# What a MarR-Type Domain Asks of a Small Helical Binder

The target is an HTH marR-type domain-containing protein from Actinomycetes; domains of this family are best known from bacterial regulators that bind DNA. The binder is a minibinder of 67 residues. Every structure and every verdict on binding below is computed, not measured.

Target sequence: MTRDEEPEWLSQQEKETWTGLAALMLLLPGKLDAAMRPVDLTLFEYLTLSHLSEAAEHRIRMSDLAFLANGSLSRLSNVVKRFEQRGWVTRSPDPDDGRYTIAELTEAGYRLVVEAAPIHVRSVRELVLDRLTVTDQKTLARIAGKLRVVHPSMG

Starting design: ETFYDVVERLYEYYLALRDGRITMEEFLDTFDRALAEYRARNAATVDEAEFAEKYNFFRGVFIGLFQ

Computed backbone of the complex, before any changes:
Amino acid sequence: MTRDEEPEWLSQQEKETWTGLAALMLLLPGKLDAAMRPVDLTLFEYLTLSHLSEAAEHRIRMSDLAFLANGSLSRLSNVVKRFEQRGWVTRSPDPDDGRYTIAELTEAGYRLVVEAAPIHVRSVRELVLDRLTVTDQKTLARIAGKLRVVHPSMG
Amino acid sequence: ETFYDVVERLYEYYLALRDGRITMEEFLDTFDRALAEYRARNAATVDEAEFAEKYNFFRGVFIGLFQ
Repeated sequence: MTRDEEPEWLSQQEKETWTGLAALMLLLPGKLDAAMRPVDLTLFEYLTLSHLSEAAEHRIRMSDLAFLANGSLSRLSNVVKRFEQRGWVTRSPDPDDGRYTIAELTEAGYRLVVEAAPIHVRSVRELVLDRLTVTDQKTLARIAGKLRVVHPSMG
Repeated sequence: ETFYDVVERLYEYYLALRDGRITMEEFLDTFDRALAEYRARNAATVDEAEFAEKYNFFRGVFIGLFQ
């Protein structure tokens, strides 16, 4: 080391990019969550039920559901416990391996998803998609693909 | 008032940090106090795992915004 180097701070353009993304990370989840109030669900609760409704036979291992909902197993377990109390989900041992727990959507839970999904779709359009051209949407999808974090399980 | 409503208020307060009107220490003290008050107000219903995840996530984003 014969000479000090200048610090490698963000450029003005890099700062604008990062602060814009960070502001969305701070503020967008709350706006999407607030949109679900008419159906008395949090965003995380809705997305959990939605993923479960898309699973084959409306059944999935709790660990796989946590991965899809992008939450910890502990967080998901608390949410599913509340869903059981409301009659929306049941849990049972996996018949193929009793160490695993299967979550299953009830008919009442499915009807709730059918009611809630249009509300969520409208909020995504109003908060995000309607503000974007088709070109913007394609670019954002490409950029999101570059930034996507791969699940590290077997990785 | 939801967790996210508190975050939105903290974002408005973060603007004072960005503008140099308060320190990061003052901001984080306010952040921690506001969320402790939220947790206390909602003690009967709060999901502790959810609260911890959201707390850590948003705290980290605010710290990263200042850097």

The starting design lies against the target mainly through its helices 1 and 3. In helix 1, the binder's Tyr4 rests on the target's Pro29, Gly30 and Asp33, and Tyr11 covers Leu26 and Leu27. Along helix 3, the binder's Phe57, Phe58, Val61, Phe62 and Leu65 form a greasy stripe over the target's Thr19, Ala22, Met25 and Leu26. At the other end of the interface, the chemistry turns polar: the binder's Asp47, Glu50 and Glu53 meet the target's Ser72, Arg75, Asn78 and Arg82.

Each step edits the best design so far. An edit is carried forward only if the new design is predicted to bind better; otherwise it is dropped.

## The faces of helices 1 and 2

This step makes a pair of edits in the binder's helix 1: valine 7 to serine and tyrosine 11 to glutamate. Val7 lightly grazes the target's Leu26, while Tyr11 lies across Leu26 and Leu27. Set against the best design so far, the double variant is predicted to be far inferior, and both edits are dropped. The model no longer gives a trustworthy placement for either new residue. A likely reason is that polar and charged groups replace greasy ones beside leucines, though the pair cannot show which edit matters more.

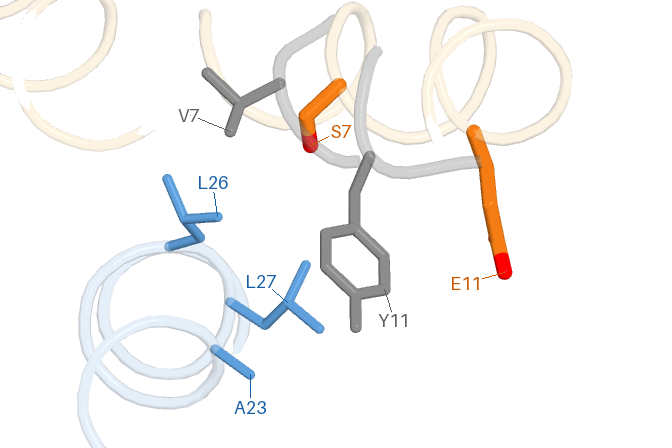
Close-up of tyrosine 11 to glutamate and valine 7 to serine, laid onto the earlier design's pose, with the target's Ala23, Leu26 and Leu27 in blue, the old side chains in gray and the new ones in orange. Here and below, any dashes link polar atoms that lie close in one sampled model; the discussion ignores those that don't recur across predictions.

The next edit is threonine 30 to isoleucine, in the binder's helix 2. Thr30 has no lasting contact with the target. Evaluated with this edit, the binder is predicted to bind about as strongly as the best design so far, which stays as it was. Ile30 makes no lasting contact either, so the likely reason is simply that this position lies away from the interface.

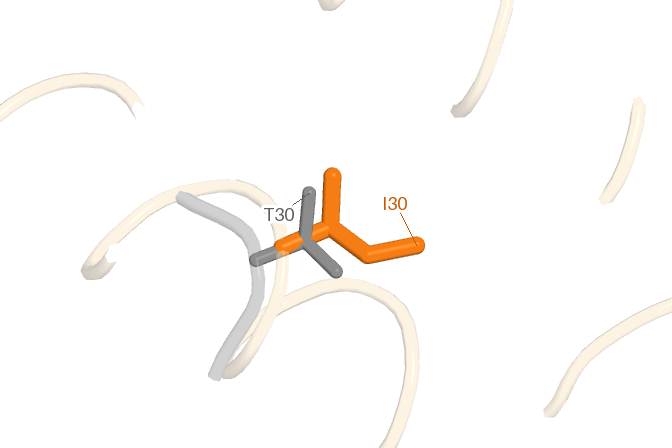
Close-up of threonine 30 to isoleucine, with no target residue close enough to be drawn.

## The two ends of the greasy stripe

Near the end of the binder's helix 3, the edit is leucine 65 to lysine. Leu65 nestles against the target's Thr19, Ala22 and Leu26. Our calculations indicate that this edit strongly disfavors complex formation with the target, so leucine 65 stays. Lys65 has no reliable modelled position at the interface. The probable cause is a positive charge placed where a greasy side chain had greasy neighbors.

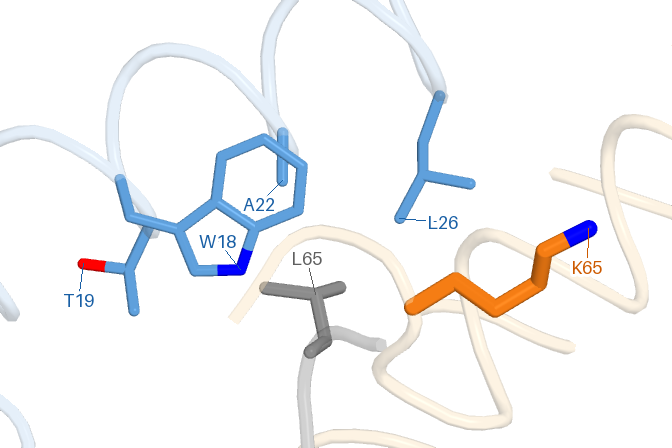
Close-up of leucine 65 to lysine, laid onto the earlier design's pose, with the target's Trp18, Thr19, Ala22 and Leu26.

At the start of helix 1, the edit is tyrosine 4 to histidine. The binder's Tyr4 covers the target's Pro29, Gly30 and Asp33. The binder carrying this edit is predicted to underperform the best design so far by a wide margin, and tyrosine 4 is kept. The model cannot place His4 with confidence. Histidine is also aromatic, but it is smaller and more polar, so it may cover this patch less well.

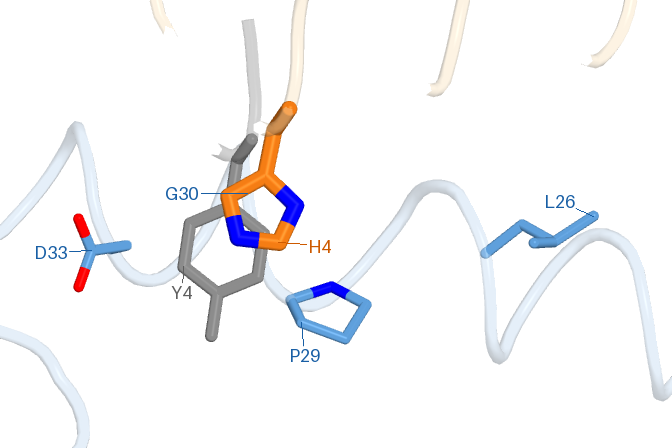
Close-up of tyrosine 4 to histidine, with the target's Leu26, Pro29, Gly30 and Asp33.

Back on helix 3, the edit is glycine 64 to serine. Gly64 has no side chain to offer, but its backbone hydrogen-bonds to the target's Trp18. In summary, for glycine 64 to serine and binding to the target, the predicted direction is upward, and the change is large. Serine 64 is carried forward. It hydrogen-bonds to Trp18 and also rests against it, while the binder's Val7, elsewhere, now sits firmly on the target's Leu26. The gain probably comes from a small polar side chain that can both touch Trp18 and bond to it.

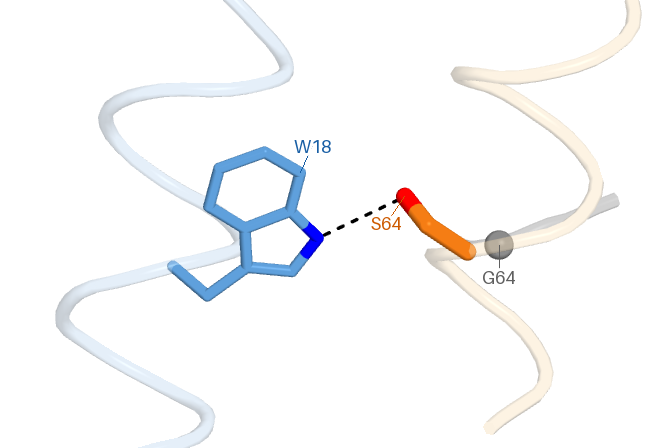
Close-up of glycine 64 to serine, with the target's Trp18.

The following edit returns to the start of helix 1: tyrosine 4 to leucine. Tyr4 still lies on the target's Pro29, Gly30 and Asp33. For this variant, the predicted binding affinity declines sharply, and the edit is dropped. Leu4 finds no dependable modelled placement. Leucine is greasy but has neither an aromatic ring nor a hydroxyl; with the histidine result, this suggests that the patch favors the full tyrosine side chain.

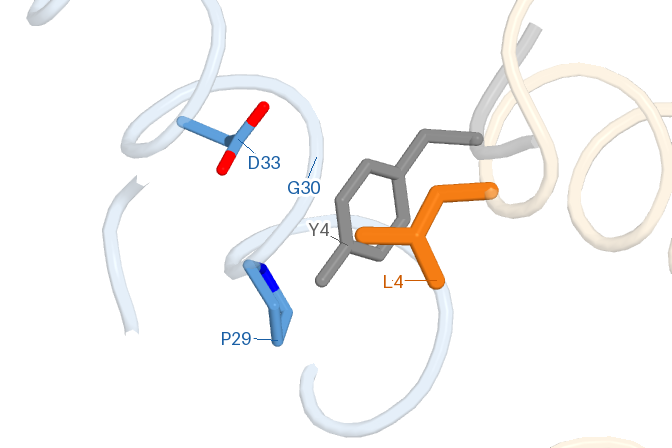
Close-up of tyrosine 4 to leucine, with the target's Pro29, Gly30 and Asp33.

Two edits now come together on helix 3: phenylalanine 58 to tyrosine and leucine 65 to tyrosine. The binder's Phe58 sits on the target's Leu26, and Leu65 on Thr19 and Ala22. Set against the best design so far, this variant is predicted to be far inferior, and neither edit is kept. Yet Tyr58 still meets Leu26, and Tyr65 reaches Thr19, Ala22 and Leu26. Elsewhere, the binder's Glu8 gains a salt bridge with the target's Lys31 and Val61 gains contact with Met25, while Val7 loses Leu26. These contacts do not explain so large a drop, and the pair leaves open which edit is to blame.

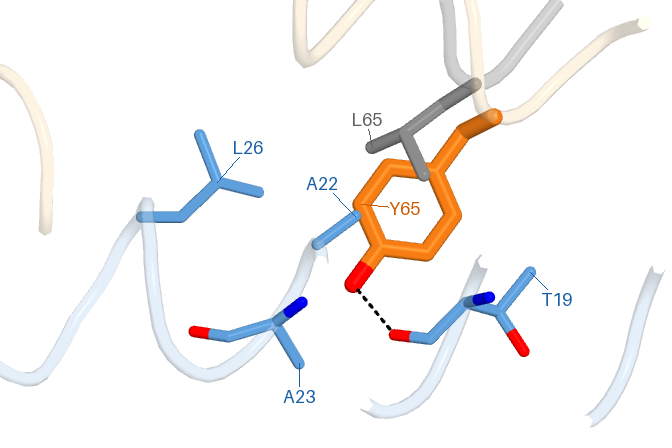
Close-up of leucine 65 to tyrosine, with the target's Thr19, Ala22, Ala23 and Leu26.

## The polar patch around Ser72 and Arg75

The edit here is glutamate 53 to lysine, on the binder's helix 3. Glu53 touches the target's Gly71, Ser72 and Arg75, hydrogen-bonds to Ser72 and to its backbone, and forms a salt bridge with Arg75. Evaluated with this edit, the binder is predicted to bind far more weakly than the best design so far, so glutamate 53 stays. Lys53 has no convincing modelled pose. The likely reason is charge: a positive side chain now faces the target's positive Arg75.

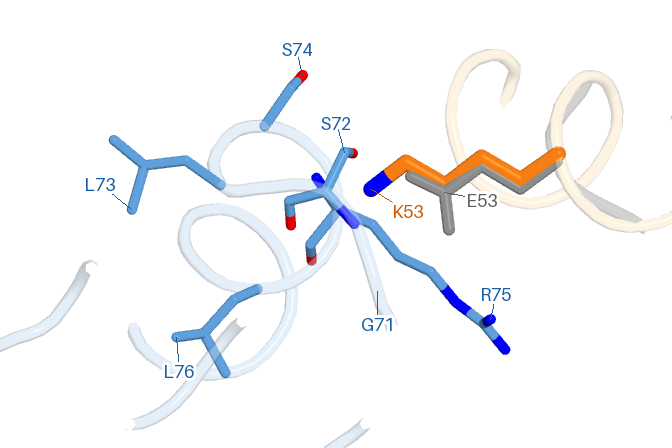
Close-up of glutamate 53 to lysine, laid onto the earlier design's pose, with the target's Gly71, Ser72, Leu73, Ser74, Arg75 and Leu76.

At the same position, the edit is now glutamate 53 to serine, replacing the same hydrogen bonds to Ser72 and the same salt bridge with Arg75. Our calculations indicate that this edit, too, strongly disfavors complex formation with the target, and it is not carried forward. The model leaves Ser53 without a clear placement. Serine is polar but short and uncharged, so it probably cannot replace the negative charge beside Arg75.

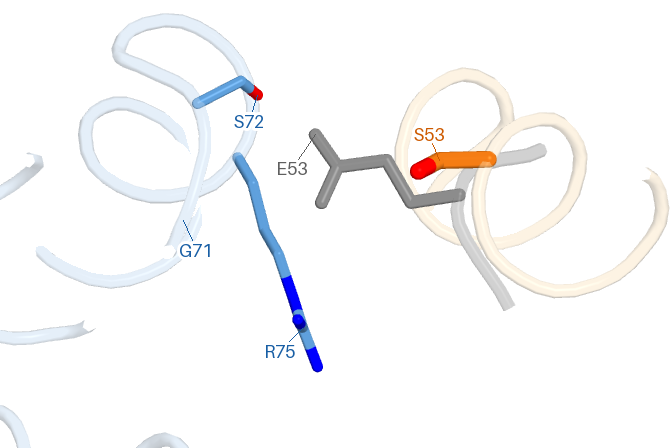
Close-up of glutamate 53 to serine, with the target's Gly71, Ser72 and Arg75.

## Beside Trp18 and Leu27

The edit is serine 64 to isoleucine. The binder's Ser64 hydrogen-bonds to the target's Trp18 and rests against it. The binder carrying this edit is predicted to underperform the best design so far by a wide margin, and serine 64 is retained. Ile64 still touches Trp18 but no longer hydrogen-bonds to it. Elsewhere, the binder's Glu8 gains a salt bridge with the target's Lys31, and Val7 loses Leu26. The lost hydrogen bond is a likely reason, since isoleucine's side chain cannot form one.

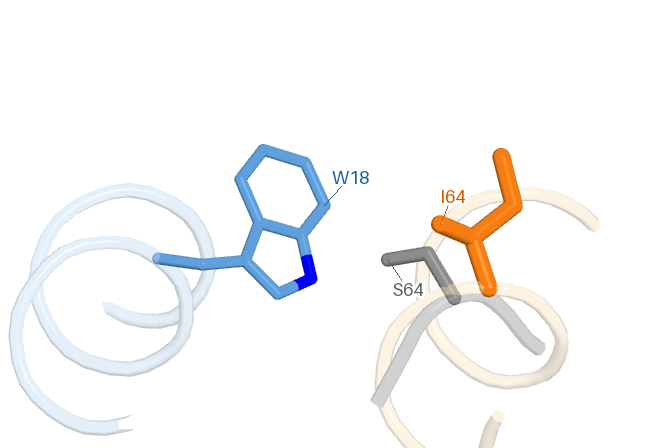
Close-up of serine 64 to isoleucine, with the target's Trp18.

In helix 1, the edit is glutamate 8 to valine. The binder's Glu8 lies against the target's Leu27. In summary, for glutamate 8 to valine and binding to the target, the predicted direction is downward, and steeply so; the glutamate stays. Val8 has no settled place in the model. Contact with Leu27 alone does not explain this, since valine is greasy too. Losing a negative charge near the target's positive Lys31 is one possible cause.

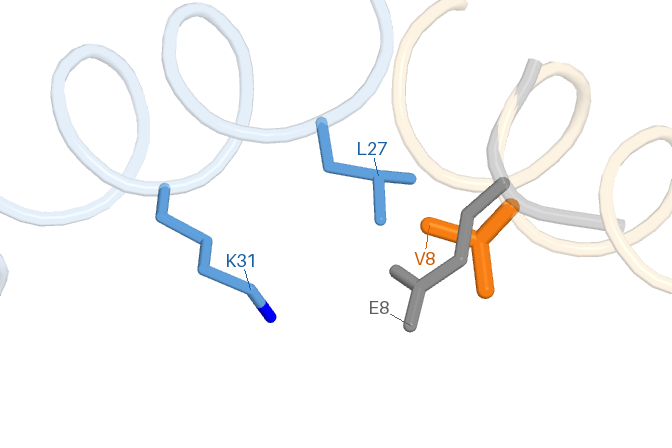
Close-up of glutamate 8 to valine, laid onto the earlier design's pose, with the target's Leu27 and Lys31.

Another pair follows: glutamate 8 to lysine and phenylalanine 62 to lysine. The binder's Glu8 touches the target's Leu27, and Phe62, on helix 3, sits on Leu26. For this variant, the predicted binding affinity falls far below that of the best design so far, and both edits are dropped. Neither lysine can be placed reliably. New positive charges, near Lys31 and against greasy Leu26, are a plausible joint cause, but their effects cannot be separated.

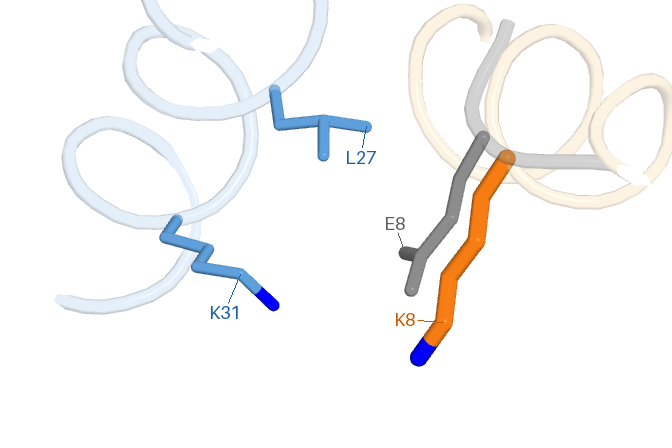
Close-up of glutamate 8 to lysine, laid onto the earlier design's pose, with the target's Leu27 and Lys31.

The next pair spans the two helices: tyrosine 4 to leucine and leucine 65 to valine. The binder's Tyr4 covers the target's Pro29, Gly30 and Asp33, while Leu65 meets Thr19 and Ala22. Set against the best design so far, the variant is predicted to be far inferior, and neither edit is carried forward. The model is unsure where both new residues go. Tyrosine 4 to leucine was already predicted to be very harmful alone, so this step says little about valine at position 65.

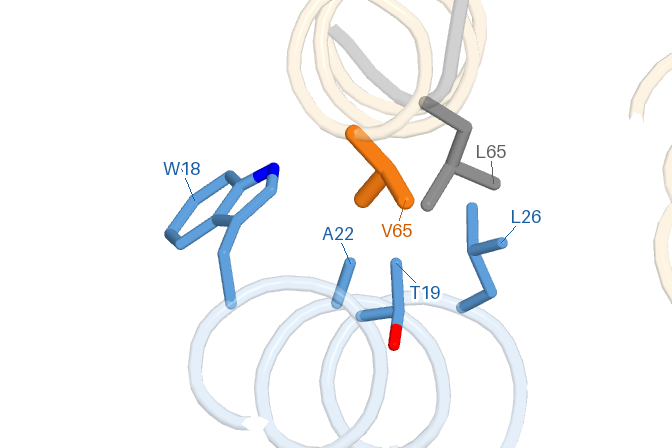
Close-up of leucine 65 to valine, laid onto the earlier design's pose, with the target's Trp18, Thr19, Ala22 and Leu26.

## Along helix 3, from Ser72 to Trp18

The edit is glutamate 53 to aspartate. The binder's Glu53 hydrogen-bonds to the target's Ser72 and to its backbone, forms a salt bridge with Arg75 and touches Gly71. Evaluated with this edit, the binder is predicted to bind more strongly than the best design so far, and aspartate 53 is carried forward. Asp53 keeps the hydrogen bonds to Ser72 and its backbone and still touches Arg75, but the salt bridge and the Gly71 contact are gone. Aspartate retains the negative charge on a shorter side chain, which may explain why it is tolerated; the contacts do not show why it is better.

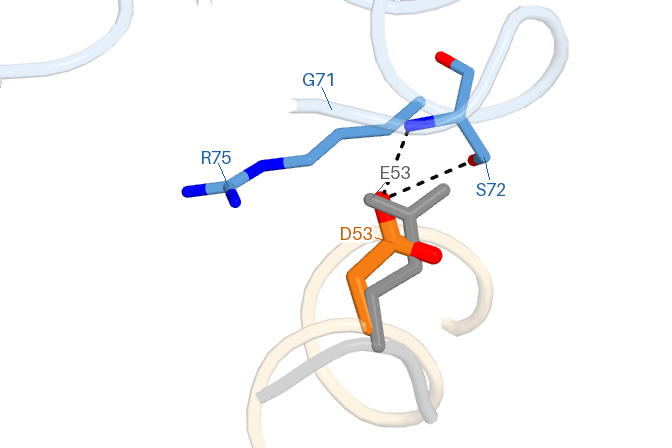
Close-up of glutamate 53 to aspartate, with the target's Gly71, Ser72 and Arg75.

In the middle of the greasy stripe, the edit is phenylalanine 58 to leucine. The binder's Phe58 sits on the target's Leu26. Our calculations indicate that this edit strongly disfavors complex formation with the target, so phenylalanine 58 remains. Leu58 only skims Leu26. Farther away, the binder's Asp47 loses its salt bridge with the target's Arg82 and its packing against Asn78, and Ala49 loses Ser74. Leucine is smaller and lacks the aromatic ring, so it probably fills this spot poorly.

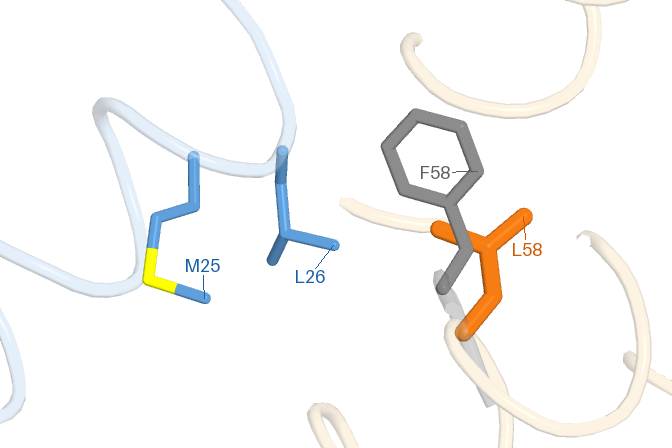
Close-up of phenylalanine 58 to leucine, with the target's Met25 and Leu26.

Beside Trp18 again, the edit is serine 64 to aspartate. The binder's Ser64 both touches the target's Trp18 and hydrogen-bonds to it. The binder carrying this edit is predicted to underperform the best design so far by a wide margin, and serine 64 stays. Asp64 bonds to Trp18 only through its own backbone. Elsewhere, the binder's Val7 loses Leu26, Asp53 its packing on Ser72, and Val61 its contact with Ala22. A charged side chain probably suits the aromatic Trp18 less well than a small neutral one.

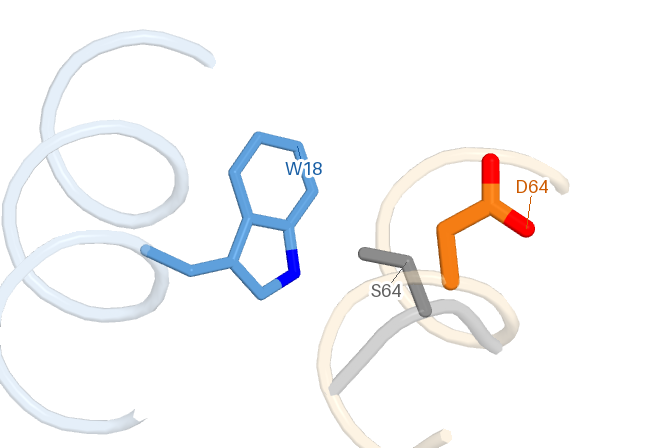
Close-up of serine 64 to aspartate, with the target's Trp18.

## The rim near Arg75

Two edits arrive together: leucine 17 to asparagine, in helix 1, and lysine 54 to leucine, in helix 3. The binder's Leu17 has no lasting contact with the target, while Lys54 holds its positive charge close to the target's Arg75. In summary, for this pair and binding to the target, the predicted direction is upward, a plain gain, and both edits are carried forward. Asn17 still makes no lasting contact, and Leu54 just brushes Arg75. Relief from like charges at position 54 is a likely contributor, but no variant separates the two edits.

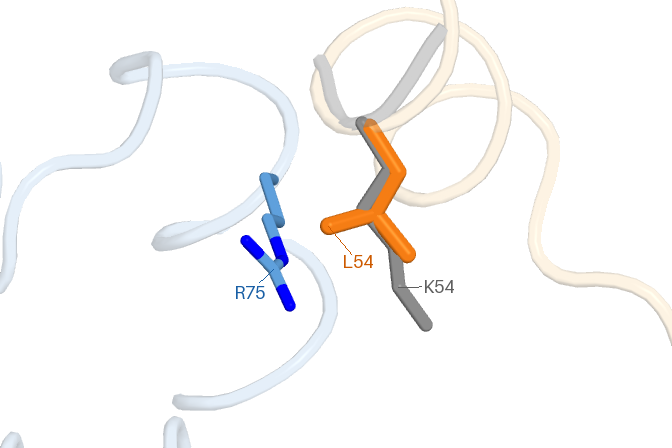
Close-up of lysine 54 to leucine, with the target's Arg75.

At the neighboring position, the edit is aspartate 53 to tyrosine. The binder's Asp53 hydrogen-bonds to the target's Ser72 and to its backbone, and touches Arg75. For this variant, the predicted binding affinity declines plainly, and aspartate 53 is kept. Tyr53 hydrogen-bonds instead to the backbone of the target's Asn70 and lies against Gly71 and Arg75. The new contacts probably do not make up for losing the Ser72 bonds and the negative charge beside Arg75.

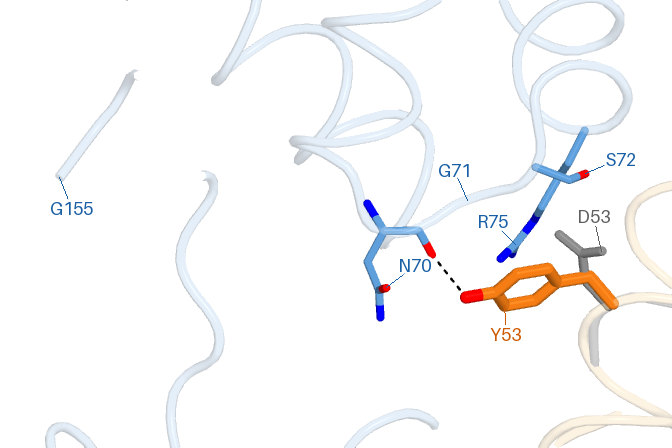
Close-up of aspartate 53 to tyrosine, with the target's Asn70, Gly71, Ser72, Arg75 and Gly155.

## The whole interface

The overall best is therefore the design carrying serine 64, aspartate 53, asparagine 17 and leucine 54. It is predicted to bind far better than the starting design, with a confidently modelled interface.

Final design: ETFYDVVERLYEYYLANRDGRITMEEFLDTFDRALAEYRARNAATVDEAEFADLYNFFRGVFISLFQ

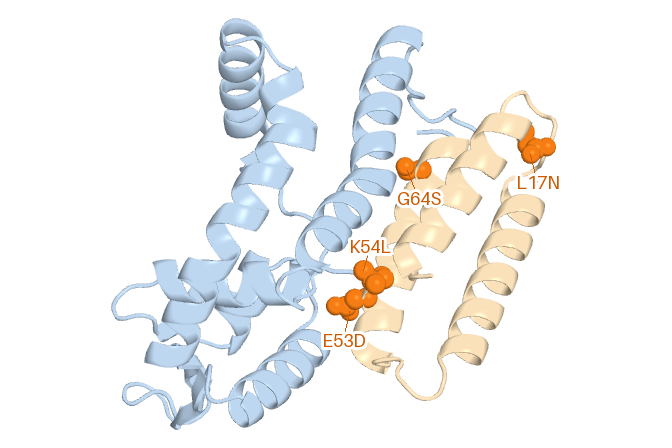
The whole final complex, with the target in pale blue, the binder in pale orange and the side chains that differ from the start as orange spheres.

## What this target wants from a binder

The predictions favor a greasy core around the target's Leu26, built from the binder's Tyr11, Phe58, Val61, Phe62 and Leu65. Phenylalanine is clearly preferred to leucine at position 58, and lysine should be avoided at position 65. Position 11 was tested only alongside position 7, and position 62 only alongside position 8, so their separate roles remain inferences. Tyrosine at position 65 also came only as part of a pair.

At position 4, the predictions favor tyrosine over histidine and leucine for covering the target's Pro29, Gly30 and Asp33. At position 8, they favor glutamate over valine, perhaps because of nearby Lys31.

Beside the target's Trp18, position 64 calls for a small, neutral side chain that can hydrogen-bond. Serine is favored there over glycine, isoleucine and aspartate.

Around the target's Ser72 and Arg75, position 53 calls for a short acid. Aspartate is favored over glutamate, and lysine, serine and tyrosine are best avoided. Extra positive charge near Arg75 also looks unwise, though the evidence at position 54 comes from a paired edit. The binder's Asp47 and Glu50, which form salt bridges with the target's Arg82 and Arg75, fit the same pattern but were never varied. Position 30, away from the interface, appears free to change with little effect on predicted binding.